# Substitutions at the interface between an antibody Fv and a BAG domain-containing protein

The target is a BAG domain-containing protein, or one domain of it: MSEQLEEKKPKFDKEFSAKLFVALDNLALELATVEDENIRKSELYKRAQEVIKILKEIREKTTK

The starting binder is an antibody Fv with a heavy chain (HC) and a light chain (LC): VH: QVQLKESGPGLVAPSQSLSITCTVSGFSLKRSLVHWVRQPPGKGLEWLGVIWGGGDTVYNSALMSRVSISKDNSKSQVFLKMKSLQTDDTAMYYCARASRIGPGTGWALDYWGQGTSVTVSS VL: QAVVTQESALTTSPGETVTLTCRSSTGASLADYTVNWVQEKPDHLFTGLIGGNGARVPGVPARFSGSLIGDKAALTITGAQTEDEAIYFCALRRTFVFVFGGGTKLTVL

Structure prediction before any mutation:
Amino acid sequence: MSEQLEEKKPKFDKEFSAKLFVALDNLALELATVEDENIRKSELYKRAQEVIKILKEIREKTTK
Amino acid sequence: QVQLKESGPGLVAPSQSLSITCTVSGFSLKRSLVHWVRQPPGKGLEWLGVIWGGGDTVYNSALMSRVSISKDNSKSQVFLKMKSLQTDDTAMYYCARASRIGPGTGWALDYWGQGTSVTVSS
Amino acid sequence: QAVVTQESALTTSPGETVTLTCRSSTGASLADYTVNWVQEKPDHLFTGLIGGNGARVPGVPARFSGSLIGDKAALTITGAQTEDEAIYFCALRRTFVFVFGGGTKLTVL
Repeated sequence: MSEQLEEKKPKFDKEFSAKLFVALDNLALELATVEDENIRKSELYKRAQEVIKILKEIREKTTK
Repeated sequence: QVQLKESGPGLVAPSQSLSITCTVSGFSLKRSLVHWVRQPPGKGLEWLGVIWGGGDTVYNSALMSRVSISKDNSKSQVFLKMKSLQTDDTAMYYCARASRIGPGTGWALDYWGQGTSVTVSS
Repeated sequence: QAVVTQESALTTSPGETVTLTCRSSTGASLADYTVNWVQEKPDHLFTGLIGGNGARVPGVPARFSGSLIGDKAALTITGAQTEDEAIYFCALRRTFVFVFGGGTKLTVL
């Protein structure tokens, strides 16, 4: 019987996840009001929008 | 200065579609979010959806199969469309702006239109 | 699904401090929400008071303040005035979606 120590993962508790949601929500609001067309066409903006899409999916899966 | 005004059909027959126009002034639709909210008679407020400065939308999941929001920045207009209306869609319909207020990145539903009454009846 | 609960009605007097509350009916934490407060006056005149993180909408009197701790959001009016008689809605936001409370009718006598 092998005895292996499980790798201890950082705790992702309710308080930490709430901070993350609020921070990402604020970032999404900043993205929602970007006016510059060159920024809106950029790869940075497209990657940020994929993060927003994931936030929407998480919201749907955790809606109380 | 900042103003939003809804204009809608008033009376709609069951199973028909609803179109409401929100005309805005005093601010840029490119820099603000516009939300749609309704209030059935004697009831609370129900959020319908939002359109972003860049044109992306998010909808109330219970209504998303029936609700569509779009805009025309050059006309300063935001459009709400709903299909397959029933009598329980009778409500006051409002558009409201969300924008950043002051330092510290606070966001608020700061200005609202006066609302437009929609009655769904045979 | 959780309902957002507010007092249905409160009465205060000019000069008094009154606190309106907003919470989930299930007692769930609101820590991953931001909270807006909106005032309704006759006839269907809605205006924003408090935005996310407690910021006041420009032009809103300093007597209005907002807070969110645990499972409760609060709007406090320090030194209520007769013109503060209105219906007050909280609006809880998470990832762009709002859920509104039922509204509190504040009477100032």

Numbering is sequential along each chain, and residues without an HC or LC label belong to the target. The site is largely helical. Its nonpolar residues, including F21, A28, L29 and A32, lie among the acidic D25 and E30, with E35 in an adjoining loop and the basic K56 and R59 on a further helical stretch. The HC loops mainly cover the region from L29 to E35, while the LC loops reach F21, D25, A28 and R59.

All structures and binding outcomes here are computed predictions, not measurements. Each candidate is made from and compared with the best design so far, termed the parent sequence.

## 1. HC G53A

HC G53, in CDR-H2, forms a backbone-to-backbone hydrogen bond with A32. With alanine here, the candidate scores level with the parent sequence, which is retained. No reliable pose emerges, but a backbone bond needs no particular side chain, which may explain why a methyl group is tolerated.

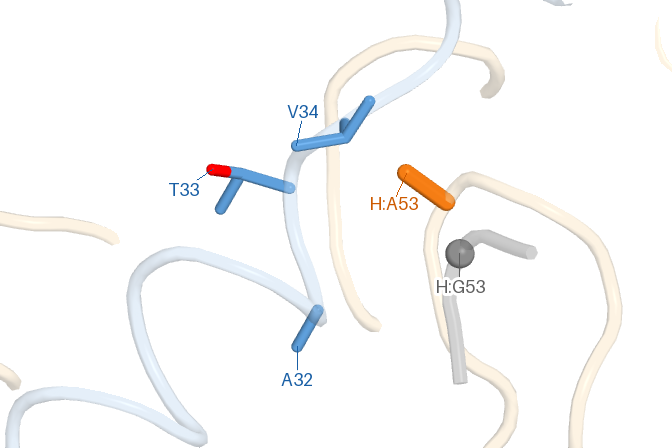
HC G53A beside A32, T33 and V34, with the old side chain in gray, the new one in orange and target residues in blue. Throughout, dashed lines are the polar contacts of just the one model drawn; the discussion ignores those that don't recur across predictions.

## 2. HC R31S

In CDR-H1, HC R31 rests against E35 and forms a salt bridge with it. Serine leaves predicted affinity essentially unchanged and is not adopted. Its contacts are uncertain, but the result suggests that this charge pair contributes little, as is common for salt bridges exposed to water.

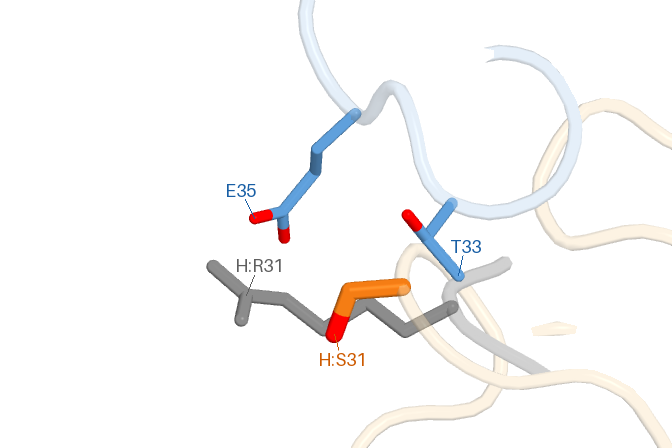
HC R31S with target residues T33 and E35.

## 3. HC D56T and LC D32R

HC D56 in CDR-H2 only grazes Q49, whereas LC D32 in CDR-L1 lies against A18 and F21. The candidate underperforms in silico and is discarded. It cannot be placed with confidence. A long, positive arginine may fit poorly where the short aspartate sat, although either substitution could be responsible.

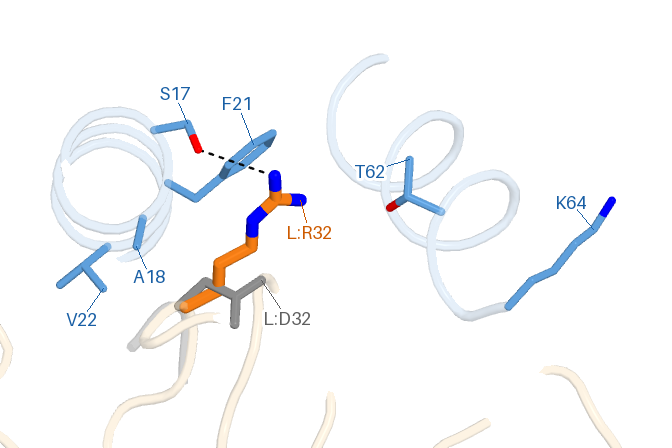
LC D32R near A18, F21 and V22.

## 4. HC R100Y and LC R94S

HC R100 in CDR-H3 forms a salt bridge with E30, and LC R94 in CDR-L3 hydrogen-bonds to T62. Predicted affinity decreases when both are replaced, so the parent sequence stands. No dependable pose is available. Removing positive charge from loops facing an acidic site is a plausible cause, but the two effects cannot be separated.

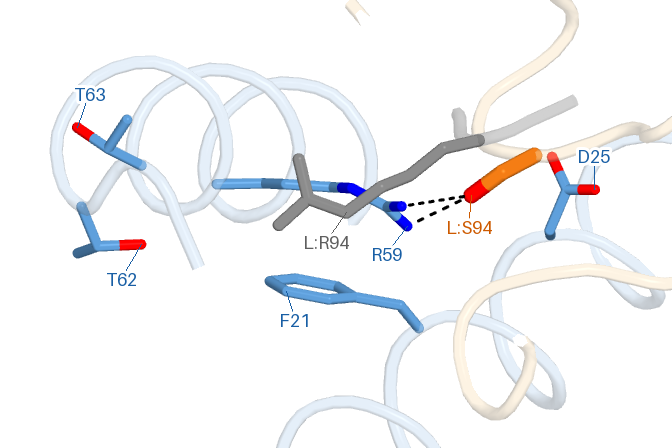
LC R94S among F21, D25, R59 and T62.

## 5. HC R31S/R100K

These substitutions alter the salt-bridge partners of E35 and E30, respectively. The candidate is comparable by the score, and the parent sequence is unchanged. HC S31 still touches E35, and HC K100 preserves the bridge to E30. Nearby, HC W52 gains contact with A28 while HC W107 loses contact with E30. A positive charge therefore seems sufficient at HC position 100, whether arginine or lysine supplies it.

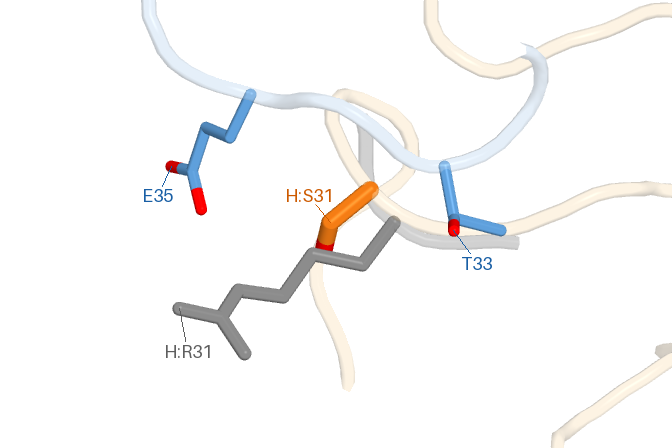
HC R31S alongside T33 and E35.

## 6. HC L33K/G54L

HC L33 in CDR-H1 sits against A32, and HC G54 in CDR-H2 lightly brushes A32 and R40. This candidate is predicted to bind more weakly and is set aside. Its geometry is unresolved. Lysine may bring a charge onto a nonpolar patch, or leucine may crowd a loop that glycine fits easily.

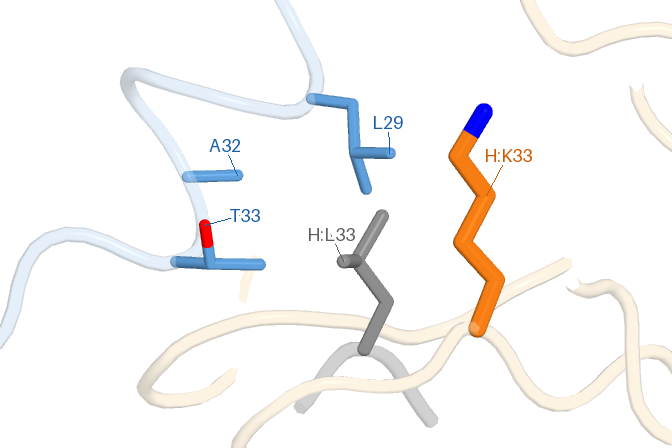
HC L33K with L29, A32 and T33.

## 7. HC K30Y and LC Y33L

HC K30 in CDR-H1 lies along E35, while LC Y33 in CDR-L1 makes marginal contact with V22 and K64. The pair scores below the parent sequence and is dropped. With modest original contacts and no trustworthy new pose, the structure does not explain the loss.

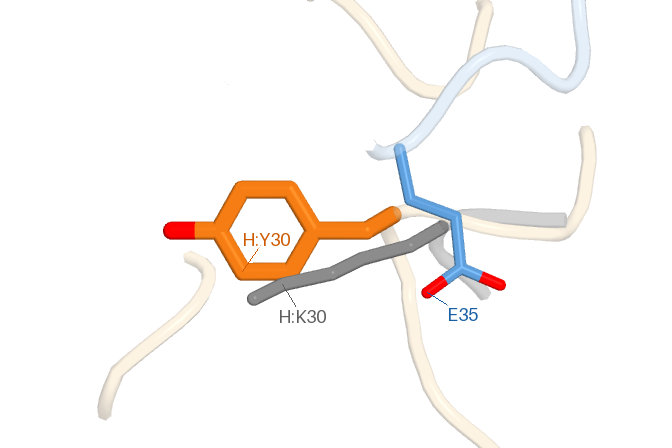
HC K30Y next to E35.

## 8. HC W52L/G53S

In CDR-H2, HC W52 covers A32 and I52, beside the backbone bond from HC G53 to A32. Predicted binding is about the same after substitution, and neither change is kept. Although the new contacts cannot be assigned, the large tryptophan ring appears dispensable, and another small residue seems acceptable at HC position 53.

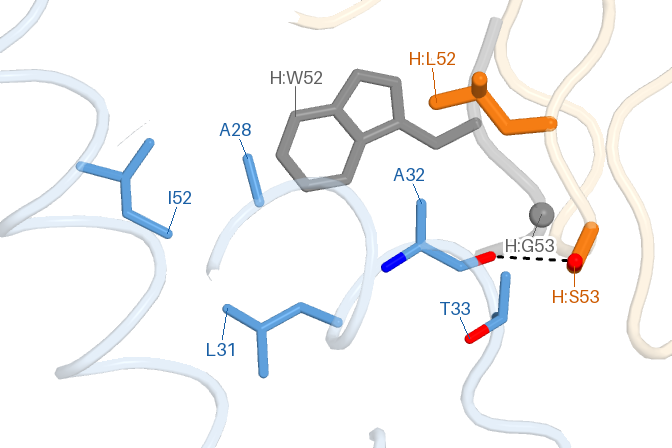
HC W52L/G53S near A28, A32, T33 and I52.

## 9. HC G53A/T105G and LC A31R/T95N

HC G53 bonds to the A32 backbone, and HC T105 in CDR-H3 has no stable target contact. LC A31 in CDR-L1 skims A18 and V22. LC T95 in CDR-L3 makes backbone hydrogen bonds to D25 and R59 and lies against L55 and R59. The candidate outperforms the parent sequence in silico, and all four substitutions are carried forward.

HC A53 keeps the backbone bond and adds contact with T33, which HC L33 now also reaches, while HC G105 just meets N26. LC R31 extends over A18 to form a salt bridge with E15. LC N95 retains the backbone bond to D25, touches K56 and hydrogen-bonds to R59. Meanwhile, LC R93 exchanges its D25 salt bridge for a hydrogen bond to N26. The added charge pair and fuller coverage of T33 may both help, but no single substitution can be credited.

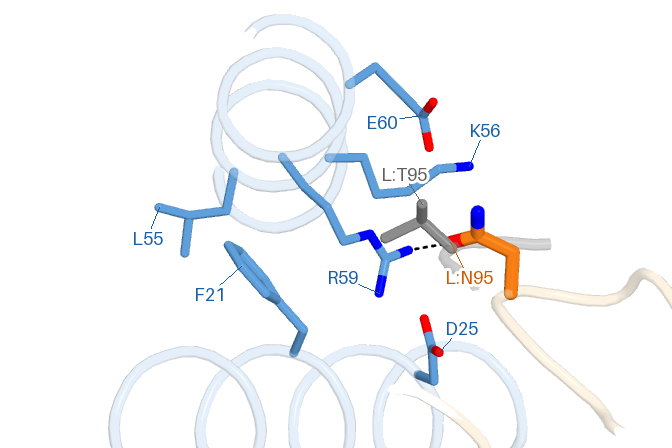
LC T95N with D25, L55, K56 and R59.

## 10. LC R94F

In the new parent sequence, LC R94 forms a salt bridge with E60 while lying against the like-charged R59. The phenylalanine candidate is inferior by the score, so arginine stays. Its pose is uncertain, but this isolated change suggests that pairing with E60 outweighs any repulsion from R59, and that an aromatic ring suits this charged patch less well.

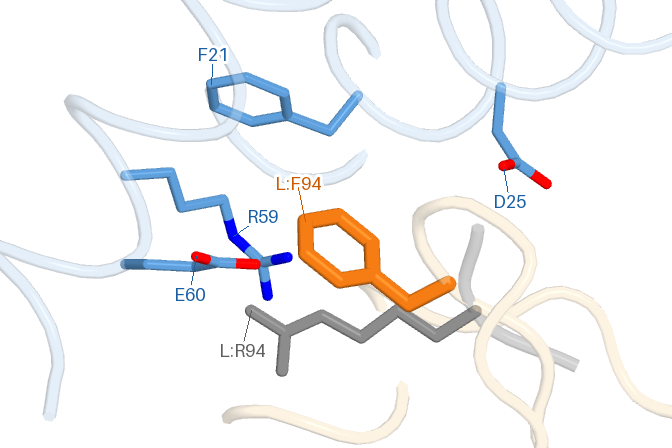
LC R94F beside F21, D25, R59 and E60.

## 11. HC R31K/L33K and LC R93T/R94Q

HC R31 pairs with E35, and HC L33 covers A32 and T33. In CDR-L3, LC R93 hydrogen-bonds to N26 and rests on L29, while LC R94 pairs with E60. Predicted affinity decreases sharply, and the candidate is rejected. No convincing pose is obtained. Loss of both LC arginines and a lysine facing A32 are likelier causes than the conservative HC R31K, though none is tested alone here.

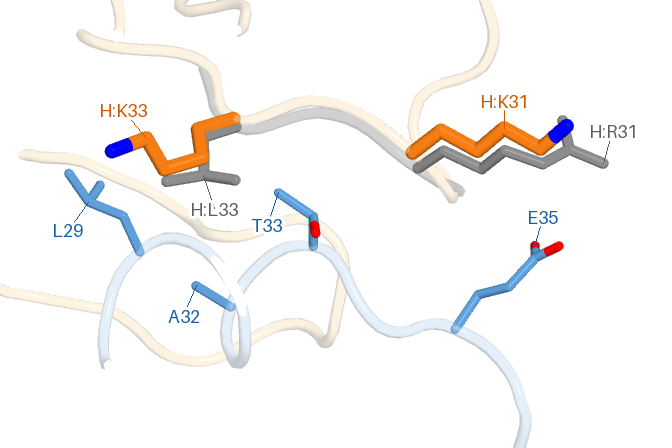
HC R31K/L33K, laid onto the pose of the parent sequence, with L29, A32, T33 and E35.

## 12. LC F96M

LC F96, in CDR-L3, occupies the nonpolar patch formed by A28, L29 and A32. The methionine candidate is predicted to bind much more tightly and becomes the parent sequence.

LC M96 stays on A28 and L29 and adds a backbone hydrogen bond to D25. LC R93 recovers its D25 salt bridge, and LC D32 and LC R94 both settle against F21. In exchange, R59 loses its packing with LC R94 and its hydrogen bond with LC N95. The gain belongs to this one substitution. A slimmer, flexible side chain probably preserves hydrophobic contact while letting the loop seat better around D25 and F21.

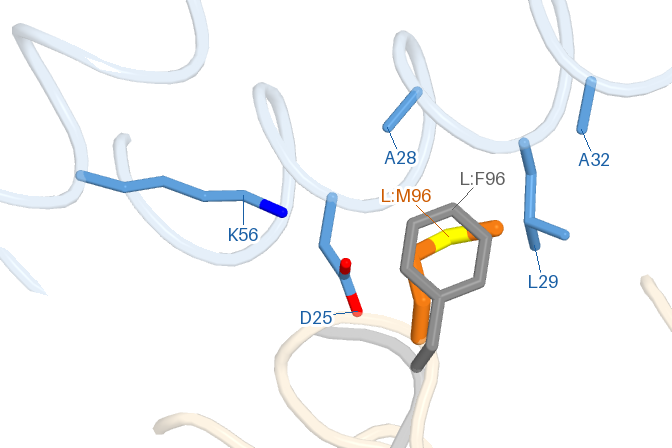
LC F96M with D25, A28, L29 and A32.

## 13. HC G54D and LC D32Q/R93F/R94I

HC G54 lies at the fringe of A32, V34 and R40. LC D32, LC R93 and LC R94 form salt bridges with R59, D25 and E60, respectively, alongside contacts with F21 and N26. The candidate scores far below the parent sequence and is not retained. Its placement is unreliable, but the neutral LC replacements cannot form those bridges, which plausibly accounts for much of the loss.

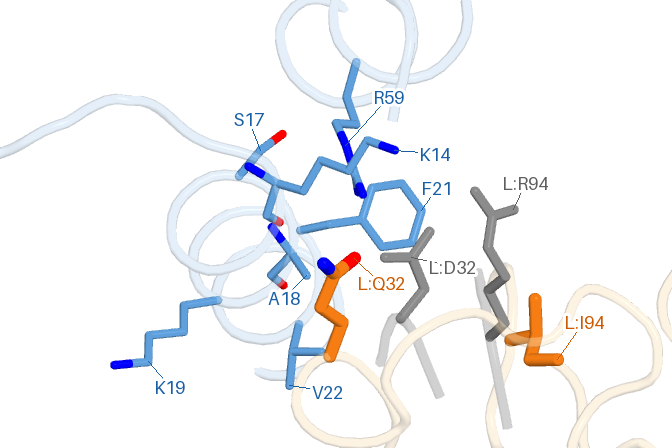
LC D32Q/R94I, superimposed on the pose of the parent sequence, with A18, F21, V22 and R59.

## 14. HC G54S/R100H/G105S and LC R93M

HC G54 and HC G105 touch the target only lightly, the latter at N26. HC R100 pairs with E30, and LC R93 engages D25 and N26. In silico the combination underperforms by a wide margin, leaving the parent sequence in place.

HC H100 scarcely reaches E30, and LC M93 lies on D25 and L29 without arginine's polar bonds. HC S54 meets R40, while HC S105 finds no steady partner. LC D32, LC R94 and LC N95 all lose contact with F21, and new LC contacts with A18, R59 and T63 apparently fail to compensate. The missing salt bridges to D25 and E30 are a likely cause, though their individual effects are unknown.

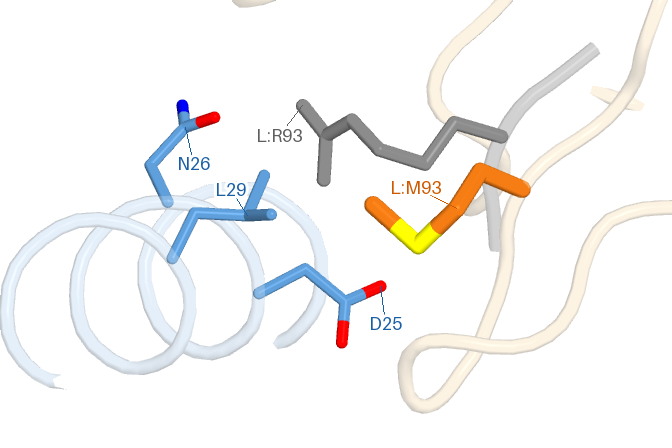
LC R93M beside D25, N26 and L29.

## 15. HC W52E/A53L/G105D and LC D32N

HC W52 rests on A32, HC A53 bonds to the A32 backbone and touches T33 and E35, and HC G105 grazes N26. LC D32 contacts F21 and pairs with R59. Much weaker binding is predicted, and the substitutions are discarded. Without a credible pose, the reasons remain tentative: the added carboxylates may be repelled by the acidic site, leucine may crowd the backbone bond, and asparagine cannot form the salt bridge to R59.

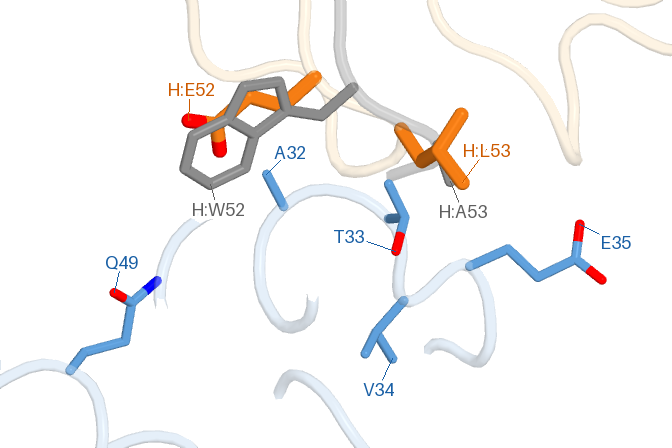
HC W52E/A53L near A32, T33, V34 and E35.

## 16. HC R31S/W52Q

In the current parent sequence, HC R31 merely brushes T33, and HC W52 lies against A32. Predicted affinity increases, and both substitutions are adopted.

HC S31 contacts E35, HC Q52 maintains contact with A32, and HC R100 now packs against its partner E30. LC N95 loses contact with F21, and LC M96 gives up its backbone bond to D25. Smaller, neutral side chains may let the HC loops fit more closely. HC R31S alone makes no clear difference in candidate 2, but the background differs, so the gain cannot be assigned to HC W52Q alone.

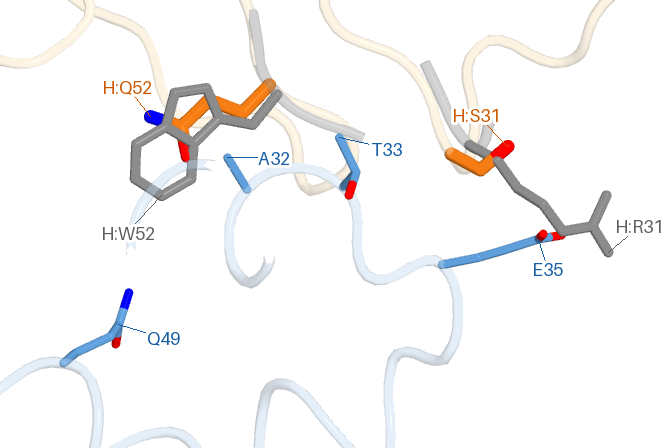
HC R31S/W52Q with A32, T33, E35 and Q49.

## The resulting design and the preferences of the site

Candidate 16 is the best design overall and scores far above the starting Fv. It carries HC R31S/W52Q/G53A/T105G and LC A31R/T95N/F96M, and its interface is modelled with confidence.

Its sequence is: VH: QVQLKESGPGLVAPSQSLSITCTVSGFSLKSSLVHWVRQPPGKGLEWLGVIQAGGDTVYNSALMSRVSISKDNSKSQVFLKMKSLQTDDTAMYYCARASRIGPGGGWALDYWGQGTSVTVSS VL: QAVVTQESALTTSPGETVTLTCRSSTGASLRDYTVNWVQEKPDHLFTGLIGGNGARVPGVPARFSGSLIGDKAALTITGAQTEDEAIYFCALRRNMVFVFGGGTKLTVL

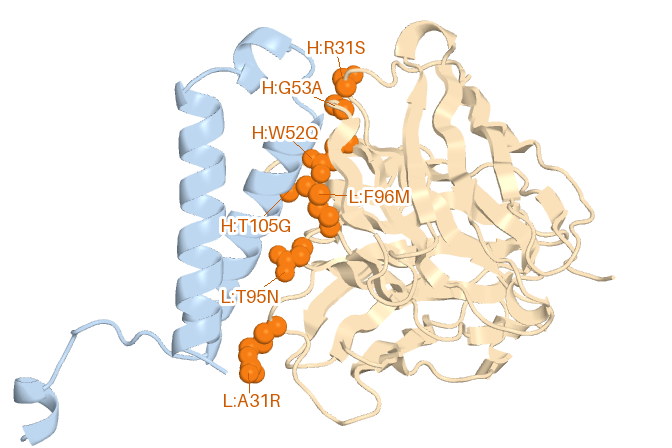
The whole final complex, with the target in pale blue, the binder in pale orange and side chains that differ from the start as orange spheres.

The predictions favor a hydrophobic center in which LC M96, HC W107 and HC L33 cover A28, L29, A32 and T33. The clearest single preference is for flexible methionine over phenylalanine at LC position 96. Nearby, a small residue at HC position 53 accommodates the backbone bond to A32, and neutral serine and glutamine serve well together at HC positions 31 and 52.

Around this center, the predictions favor complementary charges: arginine or lysine at HC position 100 for E30, LC R93 for D25 and N26, LC R94 for E60, and LC D32 for R59. LC D32 and LC R94 also cover F21, and LC R31 extends the interface toward E15.

The main thing to avoid is removing these salt bridges, since every candidate that does so scores lower, although only LC R94 is tested in isolation. On the less direct evidence of combined substitutions, the predictions also disfavor lysine at HC position 33, bulky residues at HC positions 53 and 54, and new acidic side chains in the HC loops.